# Mutating a nanobody against the UPF0235 protein D6678_06625

The starting design is a 126-residue nanobody modelled against the UPF0235 protein D6678_06625 from a Zetaproteobacteria bacterium. None of these binders has been made or assayed, so every structure and binding effect is a prediction. Residues are numbered sequentially along each chain, without an antibody numbering scheme.

Target sequence: MVALSEGKDGVYVHVHAQPGARRVAVCGVHGDAIKVSIREAAEGGKANAAIIRLFSELLDVPKRDIDLVSGKGSRRKRLFIRGESRMLVPALMRMVDEA

Starting nanobody: QVQLVESGGGLVQAGGSLRLSCAASGRTISDYTVGWFRQAPGKEREIVGAIASKSDSAYYADSVRGRVTISRDYAQNTVYLQMNSLKPEDTAVYYCAAVPKGSIRVSRRGGLDFYWGQGTQVTVSS

Predicted structure:
């Protein structure tokens, strides 16, 4: 099961990122992380921005409300998504189920 | 559209147990991620836990972890919330909700687009 944890005014979630892929999509789970693919081949900022953009679009949450709190240079990243956990938790669970 | 009705609430002594039911009609409940929520007097509605549509994997809020279990009964088209070791602070109206398929707005000011039941009262006396 994807590990979700409550924070102040938001939810933390781990992401396993596969940069350089042909499609931008949620691909299921990798351990306790949401597995995602992104097209960005370049290391660092571009890949991180693409992940934020993906979650912003899928959750209909402004990009400014999504922080990359760890893992900037790693495939295993941690996001903090601002909002009500009563909305975010079920939305993230459904997102994985629909992958 | 799915319609949900909660039942099983009531008055219980601290340390006791209670099982809430979320019965669905109109649609098959197992096709949905289903959440359990509660709202105590003077407080905001909060998530208690949720169960995934495909895997039956569940999430539990920190305040209830280890004391509650969410399960499905496919034959009865029902989701359950089993609550054990109840405390007075668990006193609330409990709601179940099904997460809509398709787009969801989760912004801080967005409406709640979930399919909600009417709620069932749980009162835990000390």
């Amino acid at each position: 099961m994807v590990a979700l944890s409550e924070g102040k005014d938001g939810v933390y979630v781990h992401v396993h990122a596969q940069p350089g892929a042909r499609r931008v999509a949620v691909c299921g789970v990798h351990g306790d992380a949401i597995k995602v693919s992104i097209r960005e081949a370049a290391e660092g900022g571009k890949a991180n921005a693409a992940i934020i953009r993906l979650f912003s679009e899928l959750l209909d949450v402004p990009k400014r409300d999504i922080d990359l709190v760890s893992g900037k240079g790693s495939r295993r990243k941690r996001l903090f998504i601002r909002g009500e956990s009563r909305m975010l938790v079920p939305a993230l669970m459904r997102m994985v189920d629909e992958a | 559209q799915v319609q949900l009705v909660e039942s099983g609430g009531g008055l219980v002594q601290a340390g006791g147990s209670l099982r809430l039911s979320c019965a669905a009609s109109g649609r098959t409940i197992s096709d949905y991620t289903v959440g359990w929520f509660r709202q105590a007097p003077g407080k905001e509605r909060e998530i208690v836990g949720a169960i995934a549509s495909k895997s039956d994997s569940a999430y539990y809020a920190d305040s209830v972890r280890g004391r509650v279990t969410i399960s499905r009964d496919y034959a009865q088209n029902t989701v359950y919330l089993q609550m054990n070791s109840l405390k007075p602070e668990d006193t609330a109206v409990y709601y179940c909700a099904a997460v809509p398929k398709g787009s969801i707005r989760v912004s801080r000011r967005g409406g709640l687009d979930f399919y909600w039941g009417q709620g069932t009262q749980v009162t835990v006396s000390s």

The nanobody lies along the target's C-terminal helix. Framework residues F37 and I47 meet target R86, while CDR3 covers target M87, P90 and R94 and extends V106 toward target L59, V61 and L88. In CDR2, A50 and Y59 rest against target M93. Binder T33, S53 and K54 hydrogen-bond to target D97.

Each mutant is built on, and compared with, the best design so far, called the template.

## T to A at position 33 and Y to R at position 59

This CDR1 and CDR2 pair is predicted to be very harmful, and yields no reliable bound model. Alanine cannot keep T33's hydrogen bond to target D97. Arginine replaces a ring that lies against target L4, V89 and M93 and bonds to target E6. Either loss could be responsible.

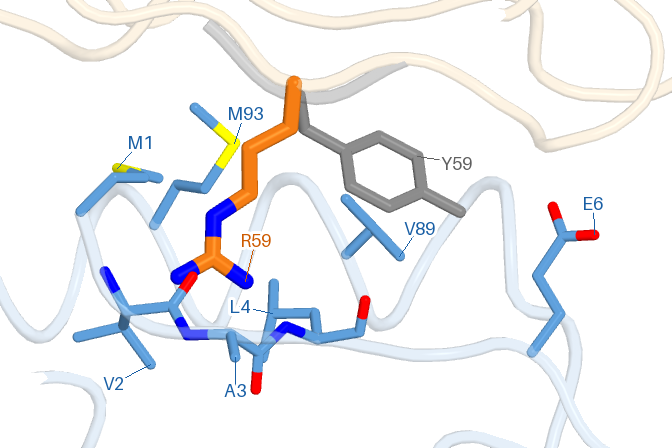
Y to R at position 59, overlaid on the template's pose near target L4, E6, V89 and M93, with the old side chain gray, the new one orange and the target blue. In every panel, a dashed line is a polar contact in that particular model; the text follows the consensus of the predictions, so the two can differ.

## G to R at position 102

This CDR3 mutation is predicted to be harmless. The glycine's backbone hydrogen bond to target R94 gives way to a glancing contact, suggesting that the bond is dispensable. With nothing gained, the template stays.

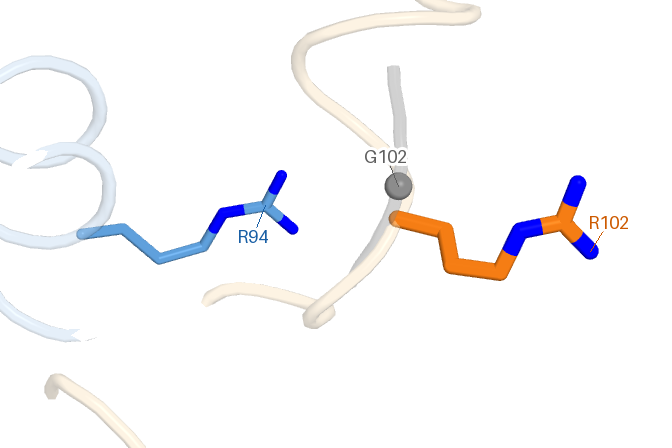
G to R at position 102, beside target R94.

## Y to K at position 59 and F to Q at position 114

The mutant is predicted to bind far more weakly, and its placement is uncertain. Two aromatic rings become polar chains: Y59 in CDR2, and F114 in CDR3, which covers target M87 and P90. Losing cover over nonpolar surface is a plausible cause, though the two effects cannot be separated.

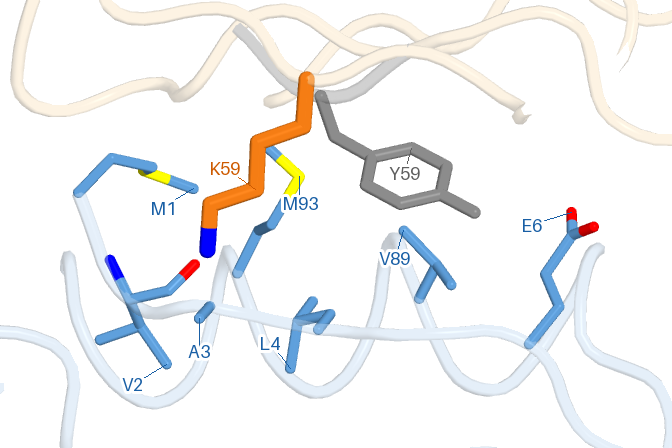
Y to K at position 59, overlaid on the template's pose near target L4, E6, V89 and M93.

## S to L at position 53 and R to L at position 105

Together these leucines are predicted to be very harmful, leaving no dependable pose. In CDR2, S53 bonds to target D97 through both backbone and side chain, whereas R105 in CDR3 only grazes target L59, D60 and M87. Crowding near the aspartate is one possible explanation.

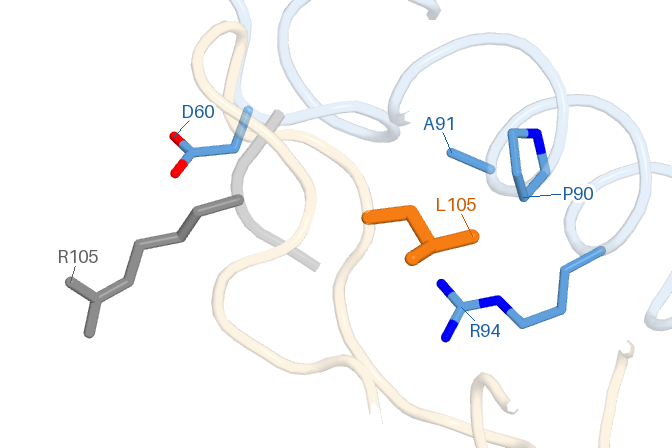
R to L at position 105, overlaid on the template's pose near target D60 and R94.

## P to Y at position 100 and R to Y at position 108

Much weaker binding is predicted for this CDR3 pair. Y100 keeps the backbone bond to target R94, and Y108 finds target L59. However, binder V99 loses target P90, and binder G102 and I104 lose target R94. The substitutions may rearrange the loop at a cost that new contacts cannot repay.

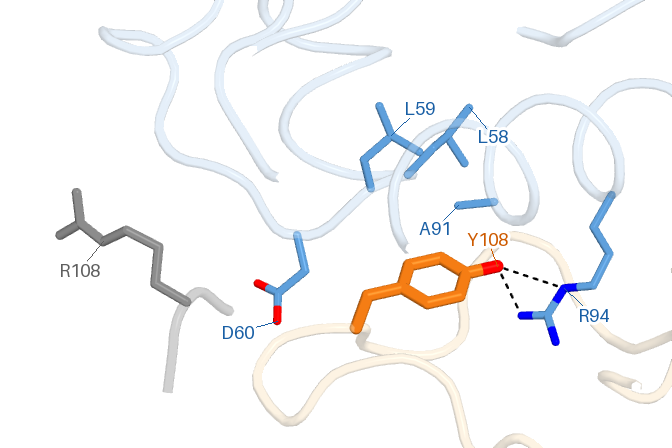
R to Y at position 108 near target L59 and D60, with the template overlaid on the mutant's pose.

## V to I at position 99

This CDR3 mutation is predicted to be helpful, and the mutant becomes the template. Isoleucine touches target P90 and R94 as valine does, and its extra carbon may fill the space better. Binder V106 gains a backbone bond to target L59, and binder D31 replaces P100 and G102 in bonding to target R94.

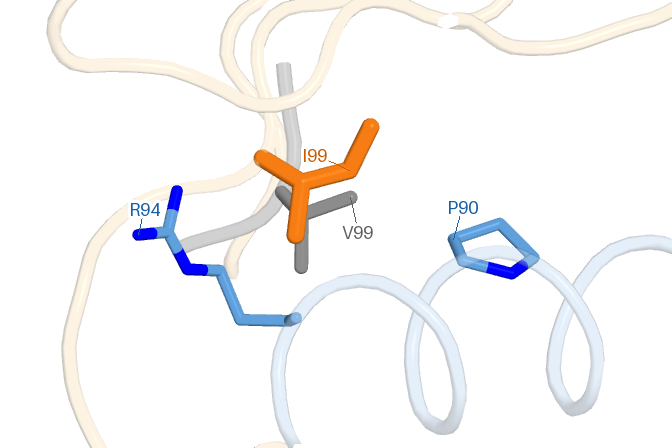
V to I at position 99, beside target P90 and R94.

## S to R at position 57

With this CDR2 mutation, the nanobody is predicted to bind more weakly. Arginine keeps the contact with target M1 and adds a salt bridge to target D97, but binder I99 and D31 lose target R94. An attractive charge pair need not pay for disruption elsewhere.

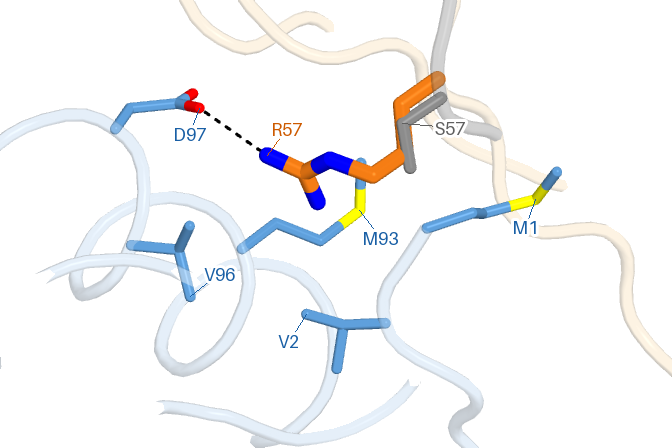
S to R at position 57, near target M1, M93 and D97.

## A to K at position 50 and S to R at position 53

This CDR2 pair is predicted to be severely harmful, and no convincing complex emerges. A50 sits against target M93, and S53 against target D97. Long, charged replacements probably do not fit such close quarters, although either could dominate the result.

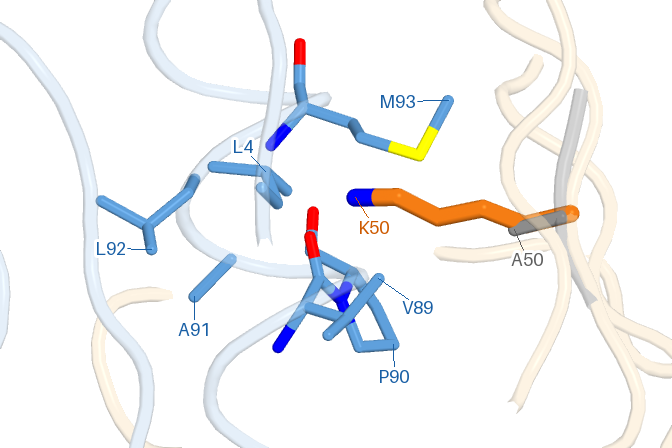
A to K at position 50, overlaid on the template's pose near target V89, P90 and M93.

## A to I at position 58 and G to Y at position 110

The mutant is predicted to bind more tightly, so both mutations enter the template. In CDR2, I58 only brushes target M1 and M93, as alanine does. In CDR3, Y110 covers target M87 and A91 and bonds to the latter's backbone, making it the likelier contributor, though neither is tried alone. Binder S55 takes over from T33 in bonding to target D97, and binder Y59 loses its bond to target E6.

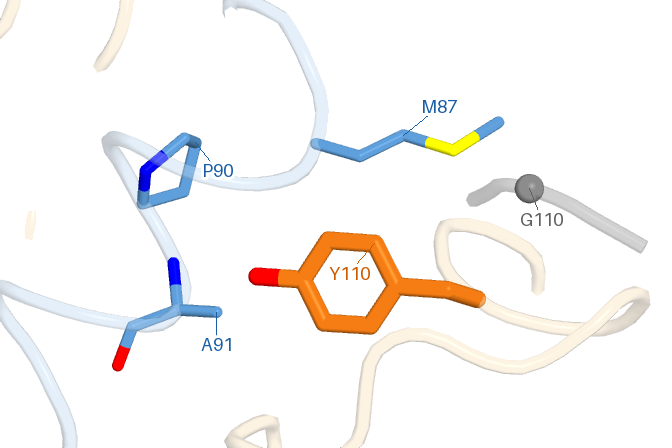
G to Y at position 110, beside target M87, P90 and A91.

## P to G at position 100

Predicted binding is essentially unchanged by this CDR3 mutation, and the template is kept. Both residues make only slight contact with target R94. The pose shifts, with binder I99 losing target R94 and binder Y110 reaching target E98, so gains and losses may cancel.

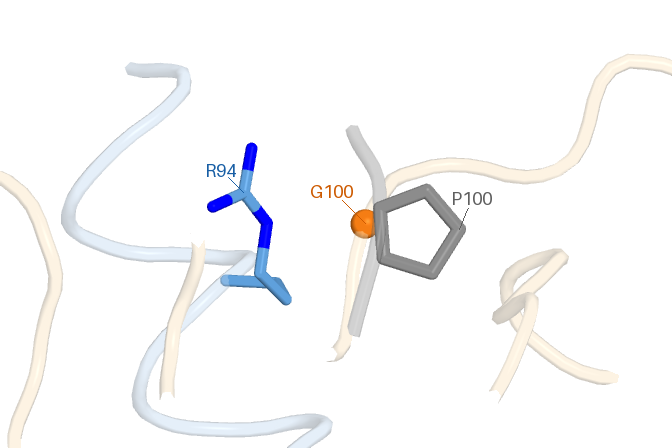
P to G at position 100, near target R94.

## V to M at position 106

This single CDR3 mutation is predicted to be very harmful. Valine packs against target M87 while its backbone bonds to target L59, but methionine holds no lasting contact. Since both are hydrophobic, the site appears to select for shape, favoring a short, branched side chain.

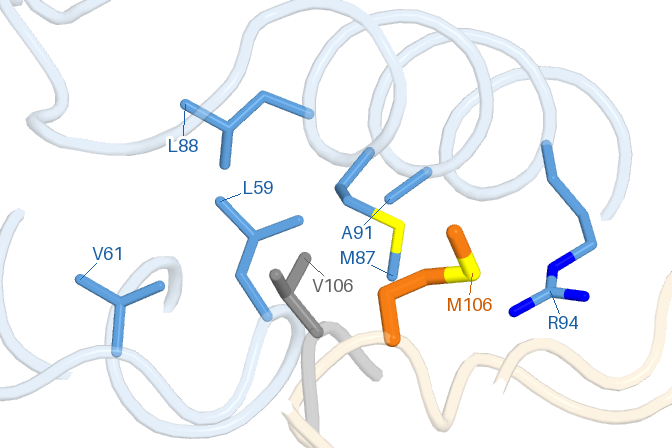
V to M at position 106, near target L59, V61, M87 and L88.

## K to S at position 101 and R to P at position 108

These CDR3 mutations are predicted to weaken binding greatly. Serine gives up most of the lysine's contact with target E98, which binder I104 also loses. R108 has no stable partner, but proline could restrict the loop's backbone. Either mutation may be to blame.

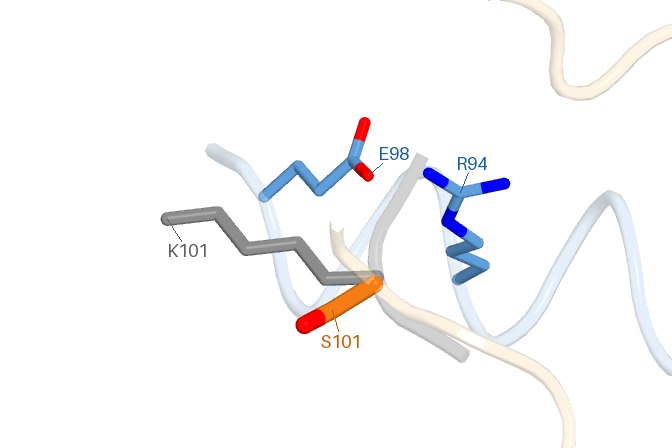
K to S at position 101, near target R94 and E98.

## T to P at position 33 and S to L at position 57

The pair is predicted to be helpful and is carried into the template. In CDR1, P33 touches target D97 as well as M93. In CDR2, L57 trades serine's bond to the backbone of target V2 for packing against target L4, V29, M93 and V96. That nonpolar patch plausibly suits leucine better than serine or arginine, though proline may share the credit.

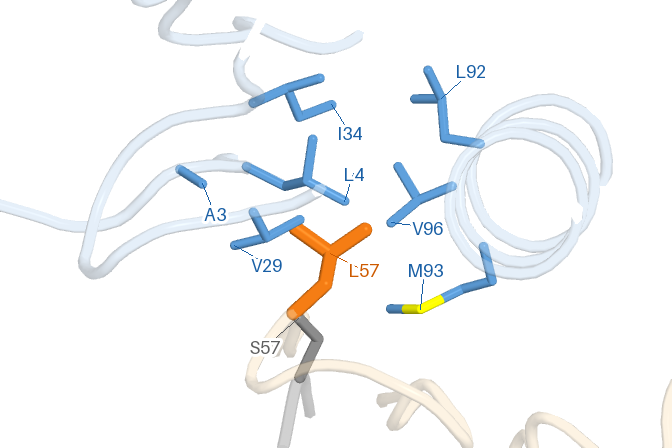
S to L at position 57, among target L4, V29, M93 and V96.

## S to A at position 53 and I to V at position 104

This pair is predicted to be harmless, and the template stands. In CDR2, A53 keeps the backbone bond to target D97, so the serine hydroxyl seems optional. In CDR3, V104 still lies against target R94 and also meets target M95.

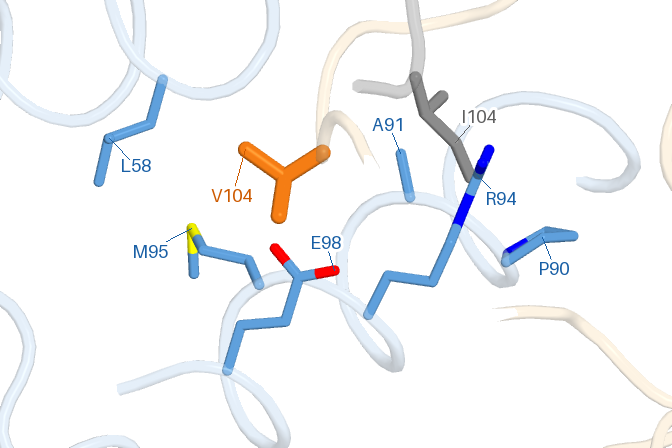
I to V at position 104, beside target R94 and M95.

## A to Y at position 52 and V to Q at position 106

Binding is predicted to be far weaker. In CDR2, Y52 reaches target V96 and D97, but binder S53 and K54 lose their backbone bonds to that aspartate. In CDR3, Q106 abandons target L59, V61 and M87, echoing methionine at this position. Both mutations could contribute.

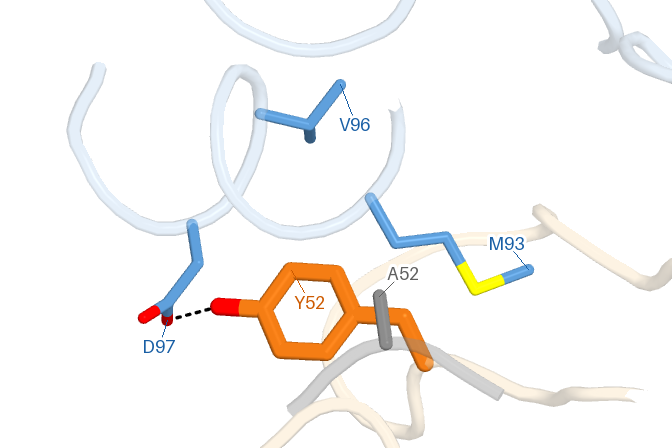
A to Y at position 52, near target M93, V96 and D97.

## R to M at position 109 and F to L at position 114

These CDR3 mutations are predicted to make little difference and are not kept. M109 skims target M87, where arginine has no steady contact, and L114 lets go of target P90. The ring at position 114 thus seems dispensable in this template.

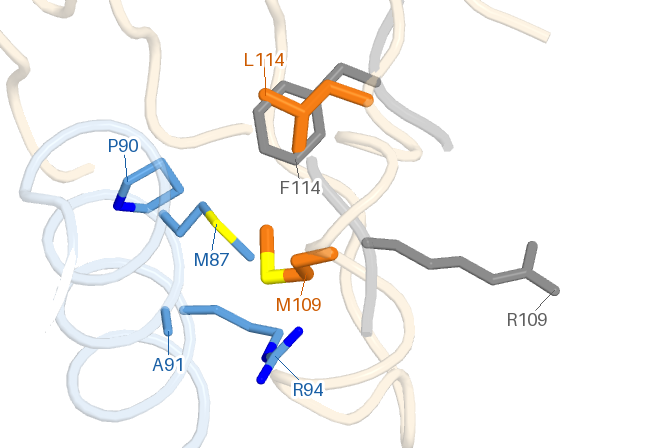
R to M at position 109 and F to L at position 114, near target M87 and P90.

## S to G at position 53 and K to L at position 54

The CDR2 mutant is predicted to bind about as well as the template, which remains in place. Both new residues keep their backbone bonds to target D97, and L54 packs against it as lysine does. The backbone seems to matter more here than the hydroxyl or the positive charge.

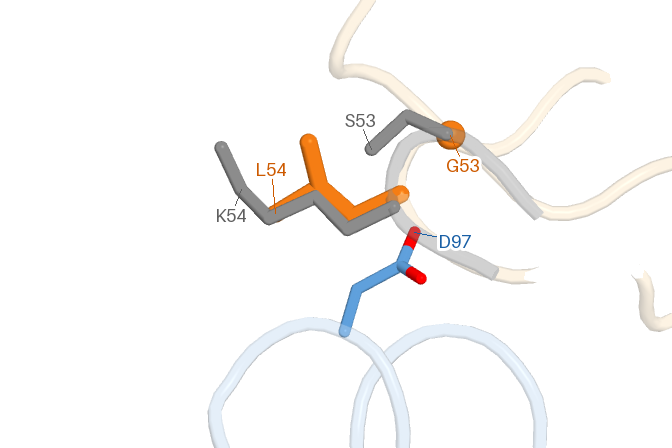
S to G at position 53 and K to L at position 54, beside target D97.

## G to S at position 102 and S to Q at position 107

This CDR3 pair is predicted to be harmless, with no gain to carry forward. S102 lacks the glycine's backbone bond to target E98 and only grazes target R94. Position 107 stays clear of the target with either side chain.

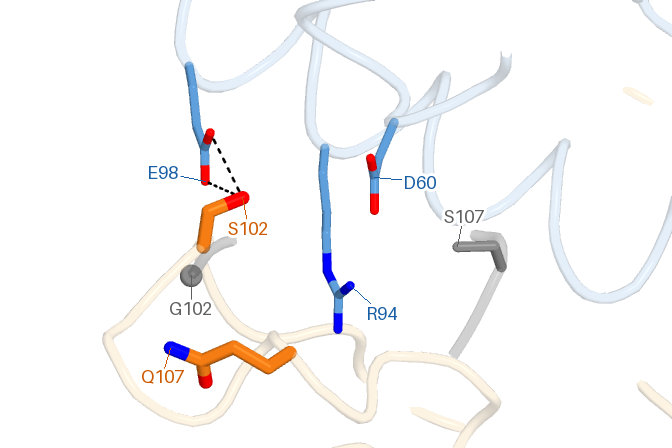
G to S at position 102 and S to Q at position 107, near target D60, R94 and E98.

## K to Y at position 54 and L to W at position 57

Weaker binding is predicted for this CDR2 pair, so the template stays. W57 keeps leucine's partners and adds target A3 and I34, but Y54 and S53 both lose their backbone bonds to target D97. The larger rings may lever the loop away from the helix.

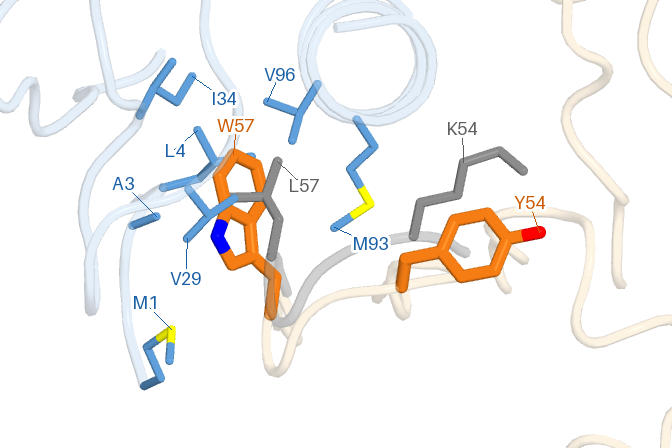
K to Y at position 54 and L to W at position 57, near target A3, L4, V29, I34 and D97.

## The final template

The best design carries T to P at position 33, S to L at position 57, A to I at position 58, V to I at position 99 and G to Y at position 110. It is predicted to bind far more tightly than the starting design, with a confidently modelled interface.

Final nanobody: QVQLVESGGGLVQAGGSLRLSCAASGRTISDYPVGWFRQAPGKEREIVGAIASKSDLIYYADSVRGRVTISRDYAQNTVYLQMNSLKPEDTAVYYCAAIPKGSIRVSRRYGLDFYWGQGTQVTVSS

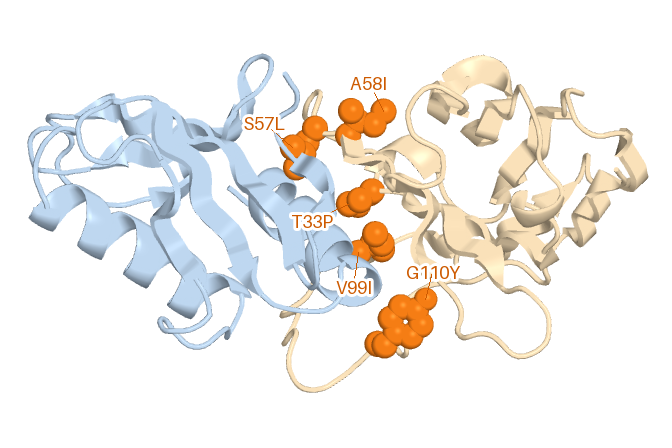
The final complex, with the target pale blue, the binder pale orange and the side chains that differ from the start as orange spheres.

## What this target wants from a binder

The predictions favor well-fitted nonpolar packing along the C-terminal helix and its neighboring patches. In CDR3, that means isoleucine at position 99 against target P90 and R94, and valine at position 106 against target L59, V61 and M87. Tyrosine at position 110 over target M87, leucine at position 57 near target L4, V29, M93 and V96, and proline at position 33 are also favored, though each is supported only as part of a pair.

Around target D97, the models favor keeping the backbone bonds from binder positions 53 and 54, with serine, alanine or glycine at 53. Small residues at binder positions 50 and 52 and tyrosine at 59 are the cautious choices, since every paired mutant that replaces them fares much worse. Binder positions 102, 107 and 109 appear more forgiving.

The predictions argue against longer side chains at binder position 106, arginine at 57, and bulk that displaces CDR2 from target D97. An added contact seems worthwhile only if the loops can keep their main grip on the helix.